# Fitting a minibinder to a single-stranded DNA-binding protein

The surface this binder covers is made of several beta strands and a neighboring helix, with hydrophobic and aromatic side chains lying among basic ones. It belongs to a single-stranded DNA-binding protein from Gammaproteobacteria.

Target sequence: MARGINKVIIVGNLGRDPEIRYTQSGDAIANITVATSESWKDRNTGQQQENTEWHRIVLFRRLGELAGEYLRKGSQVYYRRQTKNTKMARSKRARALHHRNCC

Starting 70-residue minibinder: DEEAKEIFKEIAKIYKKNKGKPNSVERFLEELDEFLEENDANVEVIFDPRTRTLIFMYDDEVYEVKLEDD

Predicted complex (target, then binder):
Amino acid sequence: MARGINKVIIVGNLGRDPEIRYTQSGDAIANITVATSESWKDRNTGQQQENTEWHRIVLFRRLGELAGEYLRKGSQVYYRRQTKNTKMARSKRARALHHRNCC
Amino acid sequence: DEEAKEIFKEIAKIYKKNKGKPNSVERFLEELDEFLEENDANVEVIFDPRTRTLIFMYDDEVYEVKLEDD
């Protein structure tokens, strides 16, 4: 079975101030655009090369509000998201009912 | 939340451990990633190294913390 990765990590700088909008229910939605840059030496020409990738990250509710308050154009950020933790956080709050017999 | 306080305390130790070393931010982020994975903590984390502000969501609540605060 091939191993997979269930994680997104982006380390870079915002290209503009966060864009904030609100849902019908009043929850914040923040959009940030993060630039990540890589550089290398072109093995054909020997010249220094650079590539910038732009990542759009959407942040919801309180996380989005705080991002809009603290981040601005040029801010360096570390963003990490991993979906499997939602289940464990719920189980920990529920006192790890069944599967956590070994604990 | 007591668990969130303990998580932040560990993150602050990781930050202090790597502060002042070459590539300190990169070292901190690598160790932070390992810590978060080992503890199944937080679905989303944002860290701004210029302001040393950490924003993380734990247990459906969002915390905003500055590192190096006593």

Every structure and every effect on binding here is computed rather than measured, and reflects a prediction model's judgment of the interface. Each variant makes changes to the binder, always starting from the best design so far.

## The binder's second helix and strands

Q: The starting design has no reliably placed contacts with the target. What happens with Leu36 to Asp in its second helix and Ile46 to Val in its first strand?

A: Predicted binding is reduced, and both changes are dropped. The binder's placement remains uncertain, so no contact explains the loss.

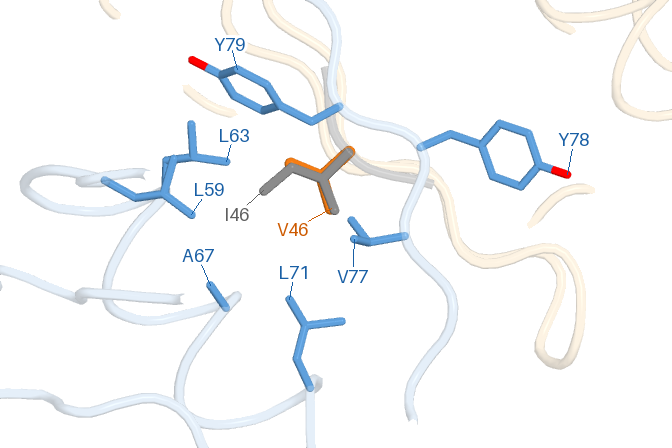
Ile46 to Val near target Leu59, Leu63 and Tyr79, with the old side chain gray, the new one orange and target residues blue. These views use one predicted model apiece and draw its polar contacts as dashes; the description keeps to bonds found in a majority of the models.

Q: What about Tyr58 to His in the second strand and Glu64 to Met in the third?

A: Predicted binding is about unchanged, with still no dependable placement. Neither change is kept.

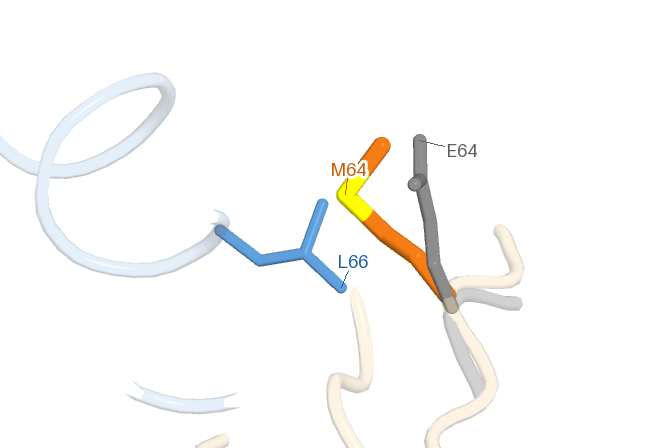
Glu64 to Met near target Leu66, with the old binder overlaid on the new pose.

Q: How do Asp33 to Trp in the second helix and Asp59 to Trp in a loop fare?

A: They come out behind in the prediction and are discarded. Even with added aromatic bulk, the binder has no clear docking position.

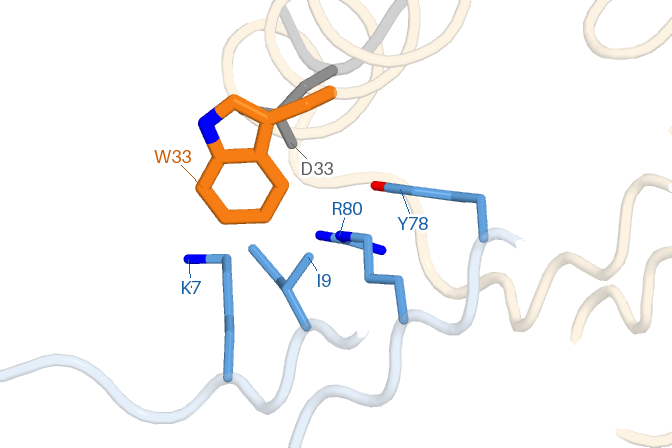
Asp33 to Trp near target Lys7, Ile9, Tyr78 and Arg80.

## Around the binder's first strand

Q: What does Pro49 to Ile do, in the loop just after the first strand?

A: Predicted affinity is far higher, making this the best design so far. The binder now docks convincingly, with Ile49 resting against target Gln76 and their backbones hydrogen bonded. Proline lacks a backbone NH and restricts the chain's shape, so replacing it plausibly lets the binder's strand pair with the target's.

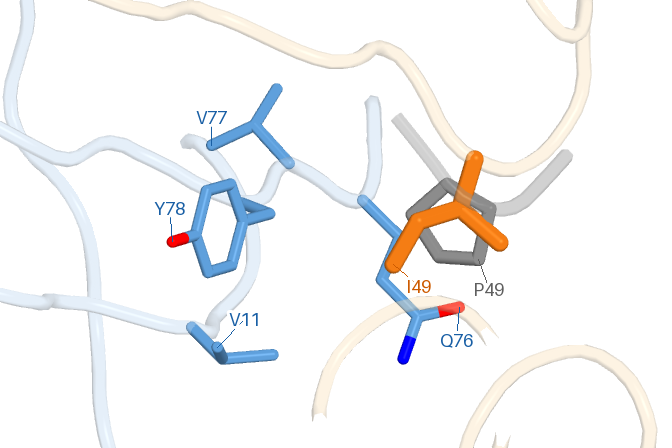
Pro49 to Ile near target Gln76, Val77 and Tyr78.

Q: Binder Glu37 forms a salt bridge with target Lys7, Asn42 hydrogen bonds to target Lys84, and Thr53 touches target Tyr70. What follows from Glu37 to Ser, Asn42 to Glu and Thr53 to Ile?

A: Predicted binding is improved, and all three carry forward. Ser37 hydrogen bonds to target Lys7 and Arg80, Glu42 only grazes the target, and Ile53 stays against target Tyr70. Binder Asp33 also trades a hydrogen bond to target Tyr78 for contact with target Ile9. Isoleucine may suit the aromatic ring better than threonine, but no single change can be credited.

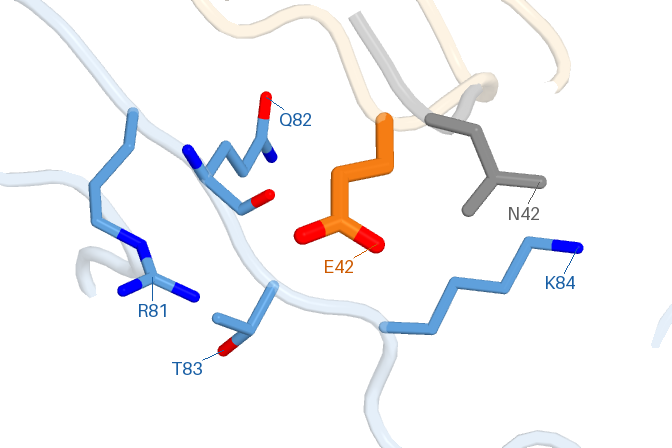
Asn42 to Glu near target Gln82 and Lys84.

Q: Binder Val62, in the third strand, lies against Arg62 and Leu63 of the target's helix. How does Val62 to Ile compare?

A: It is computed to be unfavorable, so valine stays. Isoleucine touches the same residues, leaving the loss unexplained.

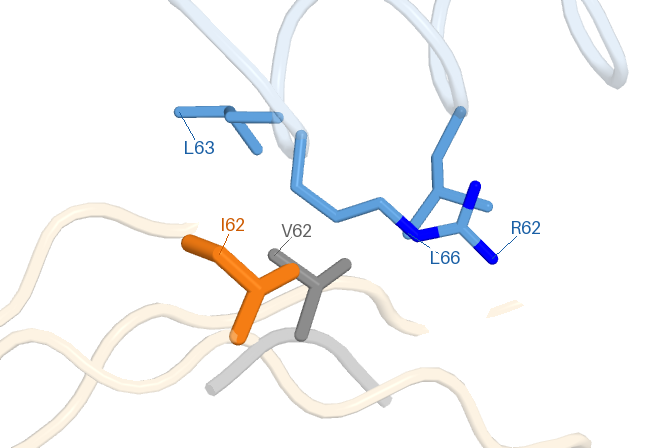
Binder Val62 to Ile near target Arg62, Leu63 and Leu66.

Q: Binder Asp1 has no lasting target contact, while Ile46 meets target Leu59, Leu63 and Tyr79. What comes of Asp1 to Ser with Ile46 to Val?

A: The pair is predicted to stabilize the complex and becomes the best design so far. Val46 gives up target Leu63, while binder Ile49 gains target Val77. A smaller side chain may let the strand settle differently, although valine is not tested alone and earlier belonged to a losing pair.

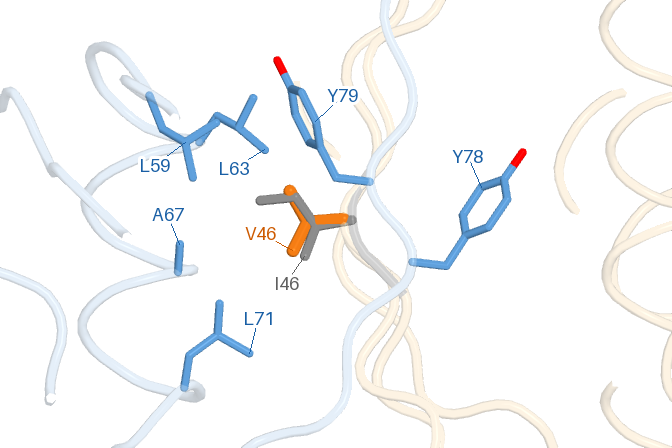
Ile46 to Val near target Leu59, Leu63 and Tyr79.

Q: Binder Leu29 touches target Tyr78, Asp48 touches target Leu71, and Asp70 has no regular partner. What do Leu29 to Thr, Asp48 to Ala and Asp70 to Gln do?

A: Predicted affinity holds about level, and none is adopted. Thr29 keeps its partner, while Ala48 hardly reaches the target. Extra packing by binder Phe28, Val46 and Ile49 may offset the lost hydrogen bond from Ser37 to target Arg80.

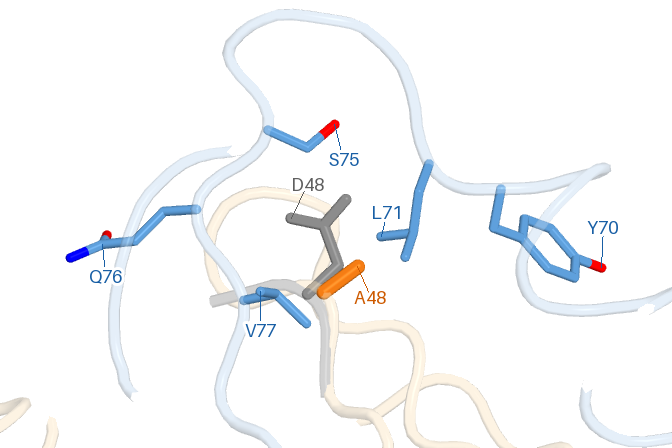
Asp48 to Ala near target Leu71 and Gln76.

## The binder's loops and their neighbors

Q: Binder Ile49 sits against target Gln76 and Val77. What is the effect of Ile49 to Ala?

A: Predicted affinity is far lower, so isoleucine stays. The backbone hydrogen bond survives, but contact with target Val77 goes, as does binder Phe47's packing against target Tyr78. Removing proline is apparently only part of the earlier gain, and the side chain matters too.

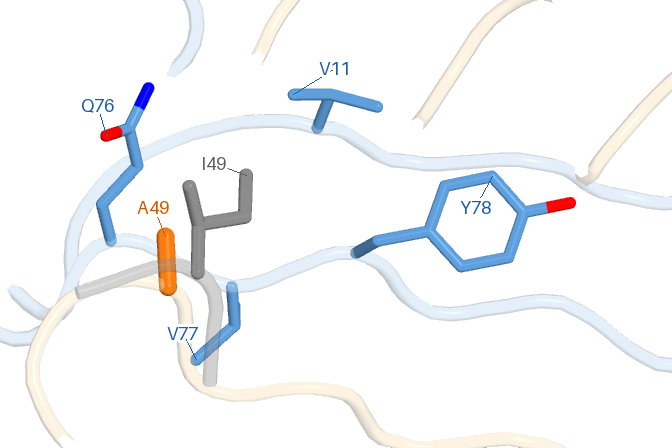
Ile49 to Ala near target Gln76, Val77 and Tyr78.

Q: Binder Leu32 leans on target Tyr78. What if Leu32 to Tyr accompanies Ile49 to Leu, at the same loop contact?

A: The variant comes out far behind in the prediction and is set aside. Both positions keep their partners, so the contacts offer no explanation. Tyrosine's bulk or leucine's different branching could be responsible.

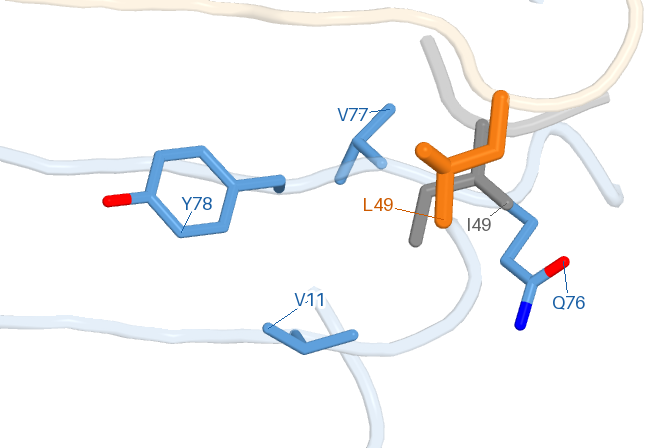
Ile49 to Leu near target Gln76 and Val77, with the binders overlaid.

Q: Binder Met57, Asp60 and Asp69 make no consistent target contact. How do Met57 to Glu, Asp60 to Gly and Asp69 to Ser fare?

A: Predicted binding is essentially unchanged, and they are not kept. Glu57 merely brushes target Leu63 and the others stay clear, which probably explains the indifference.

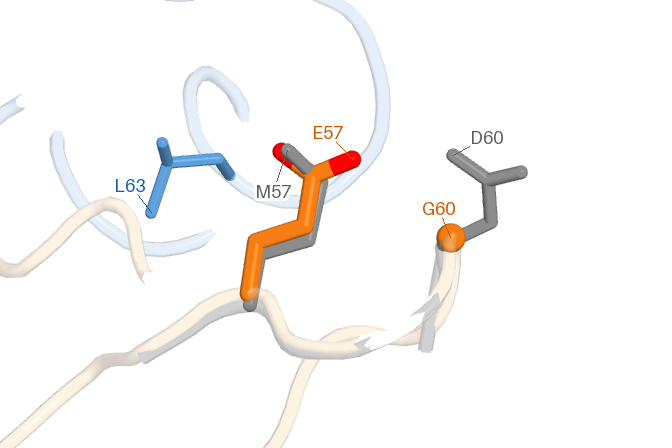
Met57 to Glu and Asp60 to Gly, with target Leu63 and the binders overlaid.

Q: Back beside target Gln76 and Val77, what does Ile49 to Val do?

A: It is predicted to destabilize the complex, though less than alanine, and is dropped. Valine keeps the backbone hydrogen bond but loses target Val77, and contacts gained elsewhere do not compensate. It branches like isoleucine but probably lacks the reach.

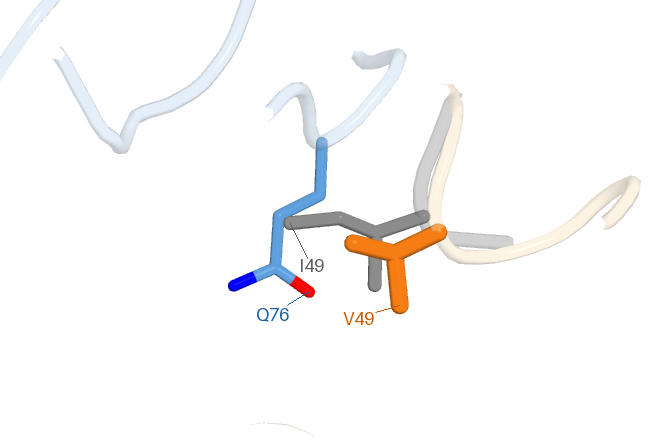
Ile49 to Val near target Gln76, with the binders overlaid.

## Across the target's strands and helix

Q: Binder Asp33 forms salt bridges with target Lys7 and Arg80. Glu44 touches target Leu63 and Arg81 and hydrogen bonds to target Tyr79, while Phe47 meets target Tyr78 through packing and backbone pairing. What follows from Asp33 to Arg, Glu44 to Asp and Phe47 to Val?

A: Predicted binding is sharply reduced, and the variant is rejected. The binder can no longer be placed reliably. Arginine could repel the basic residues, and shorter side chains could loosen the strand's packing, but these effects cannot be separated.

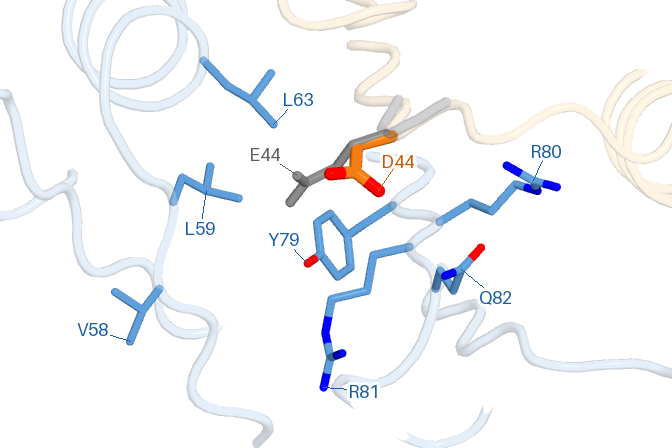
Glu44 to Asp near target Leu63, Tyr79 and Arg81.

Q: Binder Glu64 lies against target Leu66 and Tyr70, hydrogen bonding to the latter. What about Glu64 to Leu?

A: The prediction is roughly a tie, so glutamate remains. Leucine keeps both neighbors, and its hydrophobic surface may make up for the missing hydrogen bond.

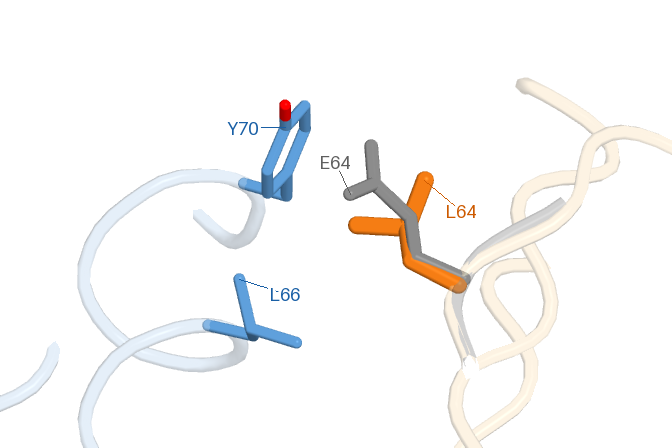
Glu64 to Leu near target Leu66 and Tyr70, with the binders overlaid.

Q: What does Asp48 to Ala do alone, where the binder touches target Leu71?

A: It is computed to be about neutral and is not retained. Alanine makes little contact, while binder Val46 gains target Leu63 and Ile49 gains target Tyr78. The acidic group seems dispensable.

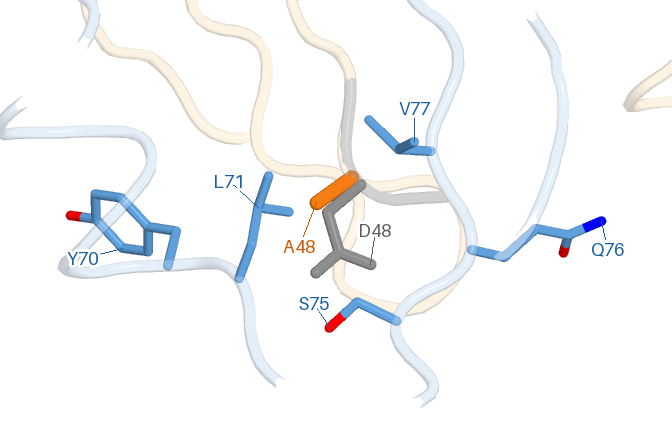
Asp48 to Ala near target Leu71, Gln76 and Val77.

Q: Binder Leu36 rests on target Arg80, and Val46 on target Leu59 and Tyr79. How do Leu36 to Glu and Val46 to Ala fare?

A: They are computed to be strongly unfavorable and are discarded. No trustworthy docking position remains, perhaps because hydrophobic packing is lost. Both variants with an acid at binder position 36 fall behind, but both also alter position 46.

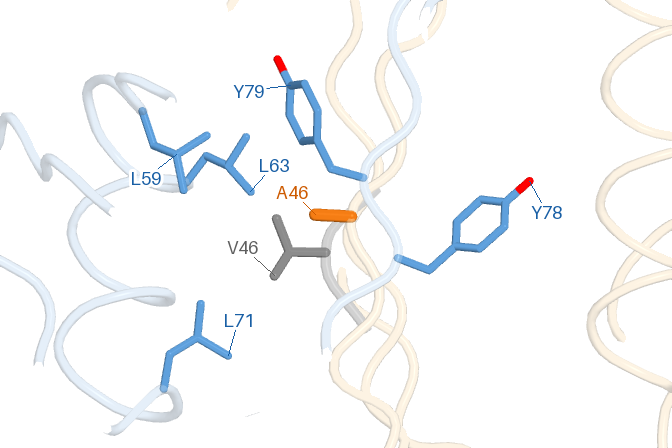
Val46 to Ala near target Leu59, Leu63 and Tyr79.

Q: Binder Glu61, in the third strand, has no persistent target partner. What happens with Glu61 to Val?

A: Predicted affinity is much the same, and glutamate stays. Valine does not engage the target either, which likely explains the result.

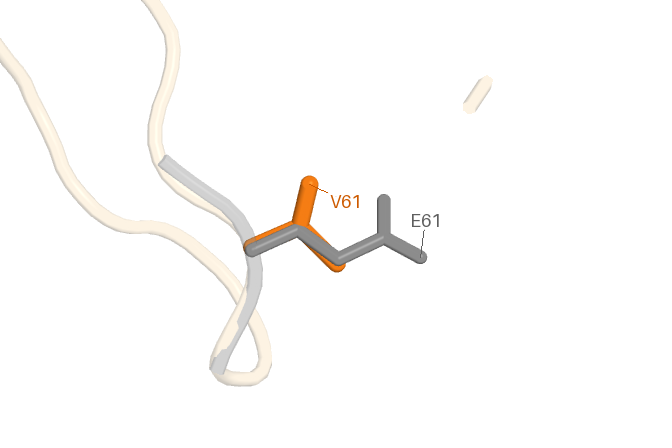
Glu61 to Val, with no target residue near enough to draw.

Q: Binder Ser37 hydrogen bonds to target Lys7 and Arg80, and Asp48 touches target Leu71. What comes of Ser37 to Asp with Asp48 to Ala?

A: Predicted binding hardly moves, and neither is kept. Asp37 forms salt bridges with both basic residues, while Ala48 again only skims the target. Since Asp48 to Ala is neutral alone, the bridges seem to add little over serine's hydrogen bonds, perhaps because taking charges out of water is costly.

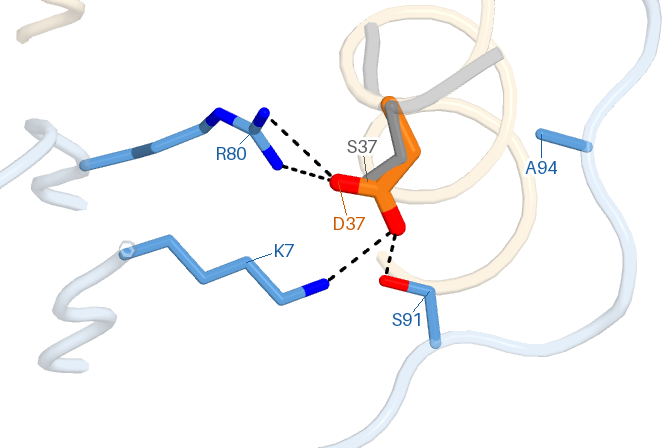
Ser37 to Asp near target Lys7 and Arg80, with the binders overlaid.

## The whole interface

The overall best design carries Asp1 to Ser, Glu37 to Ser, Asn42 to Glu, Ile46 to Val, Pro49 to Ile and Thr53 to Ile. It has a confidently modelled interface and far higher predicted affinity than the start.

Final sequence: SEEAKEIFKEIAKIYKKNKGKPNSVERFLEELDEFLSENDAEVEVVFDIRTRILIFMYDDEVYEVKLEDD

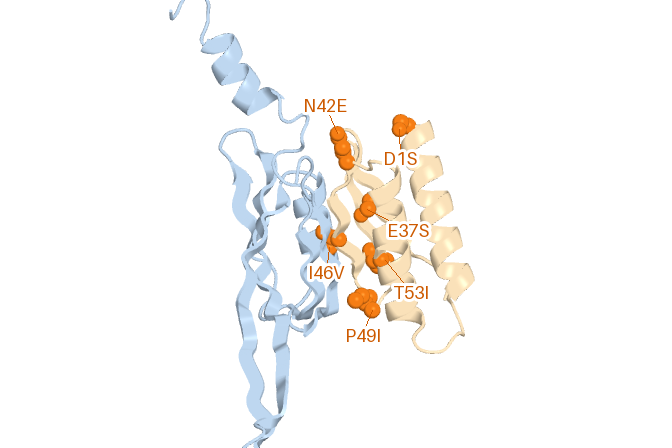
The final complex, with the target pale blue, the binder pale orange and side chains that differ from the start as orange spheres.

The predictions favor a binder that extends the target's sheet, pairing the backbones of binder Val45, Phe47 and Ile49 with target Arg80, Tyr78 and Gln76. The clearest preference is for isoleucine at binder position 49, where it reaches target Val77.

Beside that strand, the favored design uses binder Val46, Ile53, Ile55 and Val62 to cover the target's hydrophobic patch, including Leu59, Leu63, Leu66 and Tyr70, while binder Glu44 hydrogen bonds to target Tyr79. The binder's second helix lays leucines against target Tyr78 and Arg80, and offers acidic Asp33 and a small polar or acidic residue at 37 to target Lys7 and Arg80. Binder positions 48, 61 and 64 tolerate the replacements tried.

The predictions disfavor proline, alanine or valine at binder position 49, and isoleucine at 62. With less certainty, because the changes come in groups, they also argue against Tyr32 with Leu49, a positive charge at 33, an acid at 36, and further shortening the side chains at 44, 46 and 47.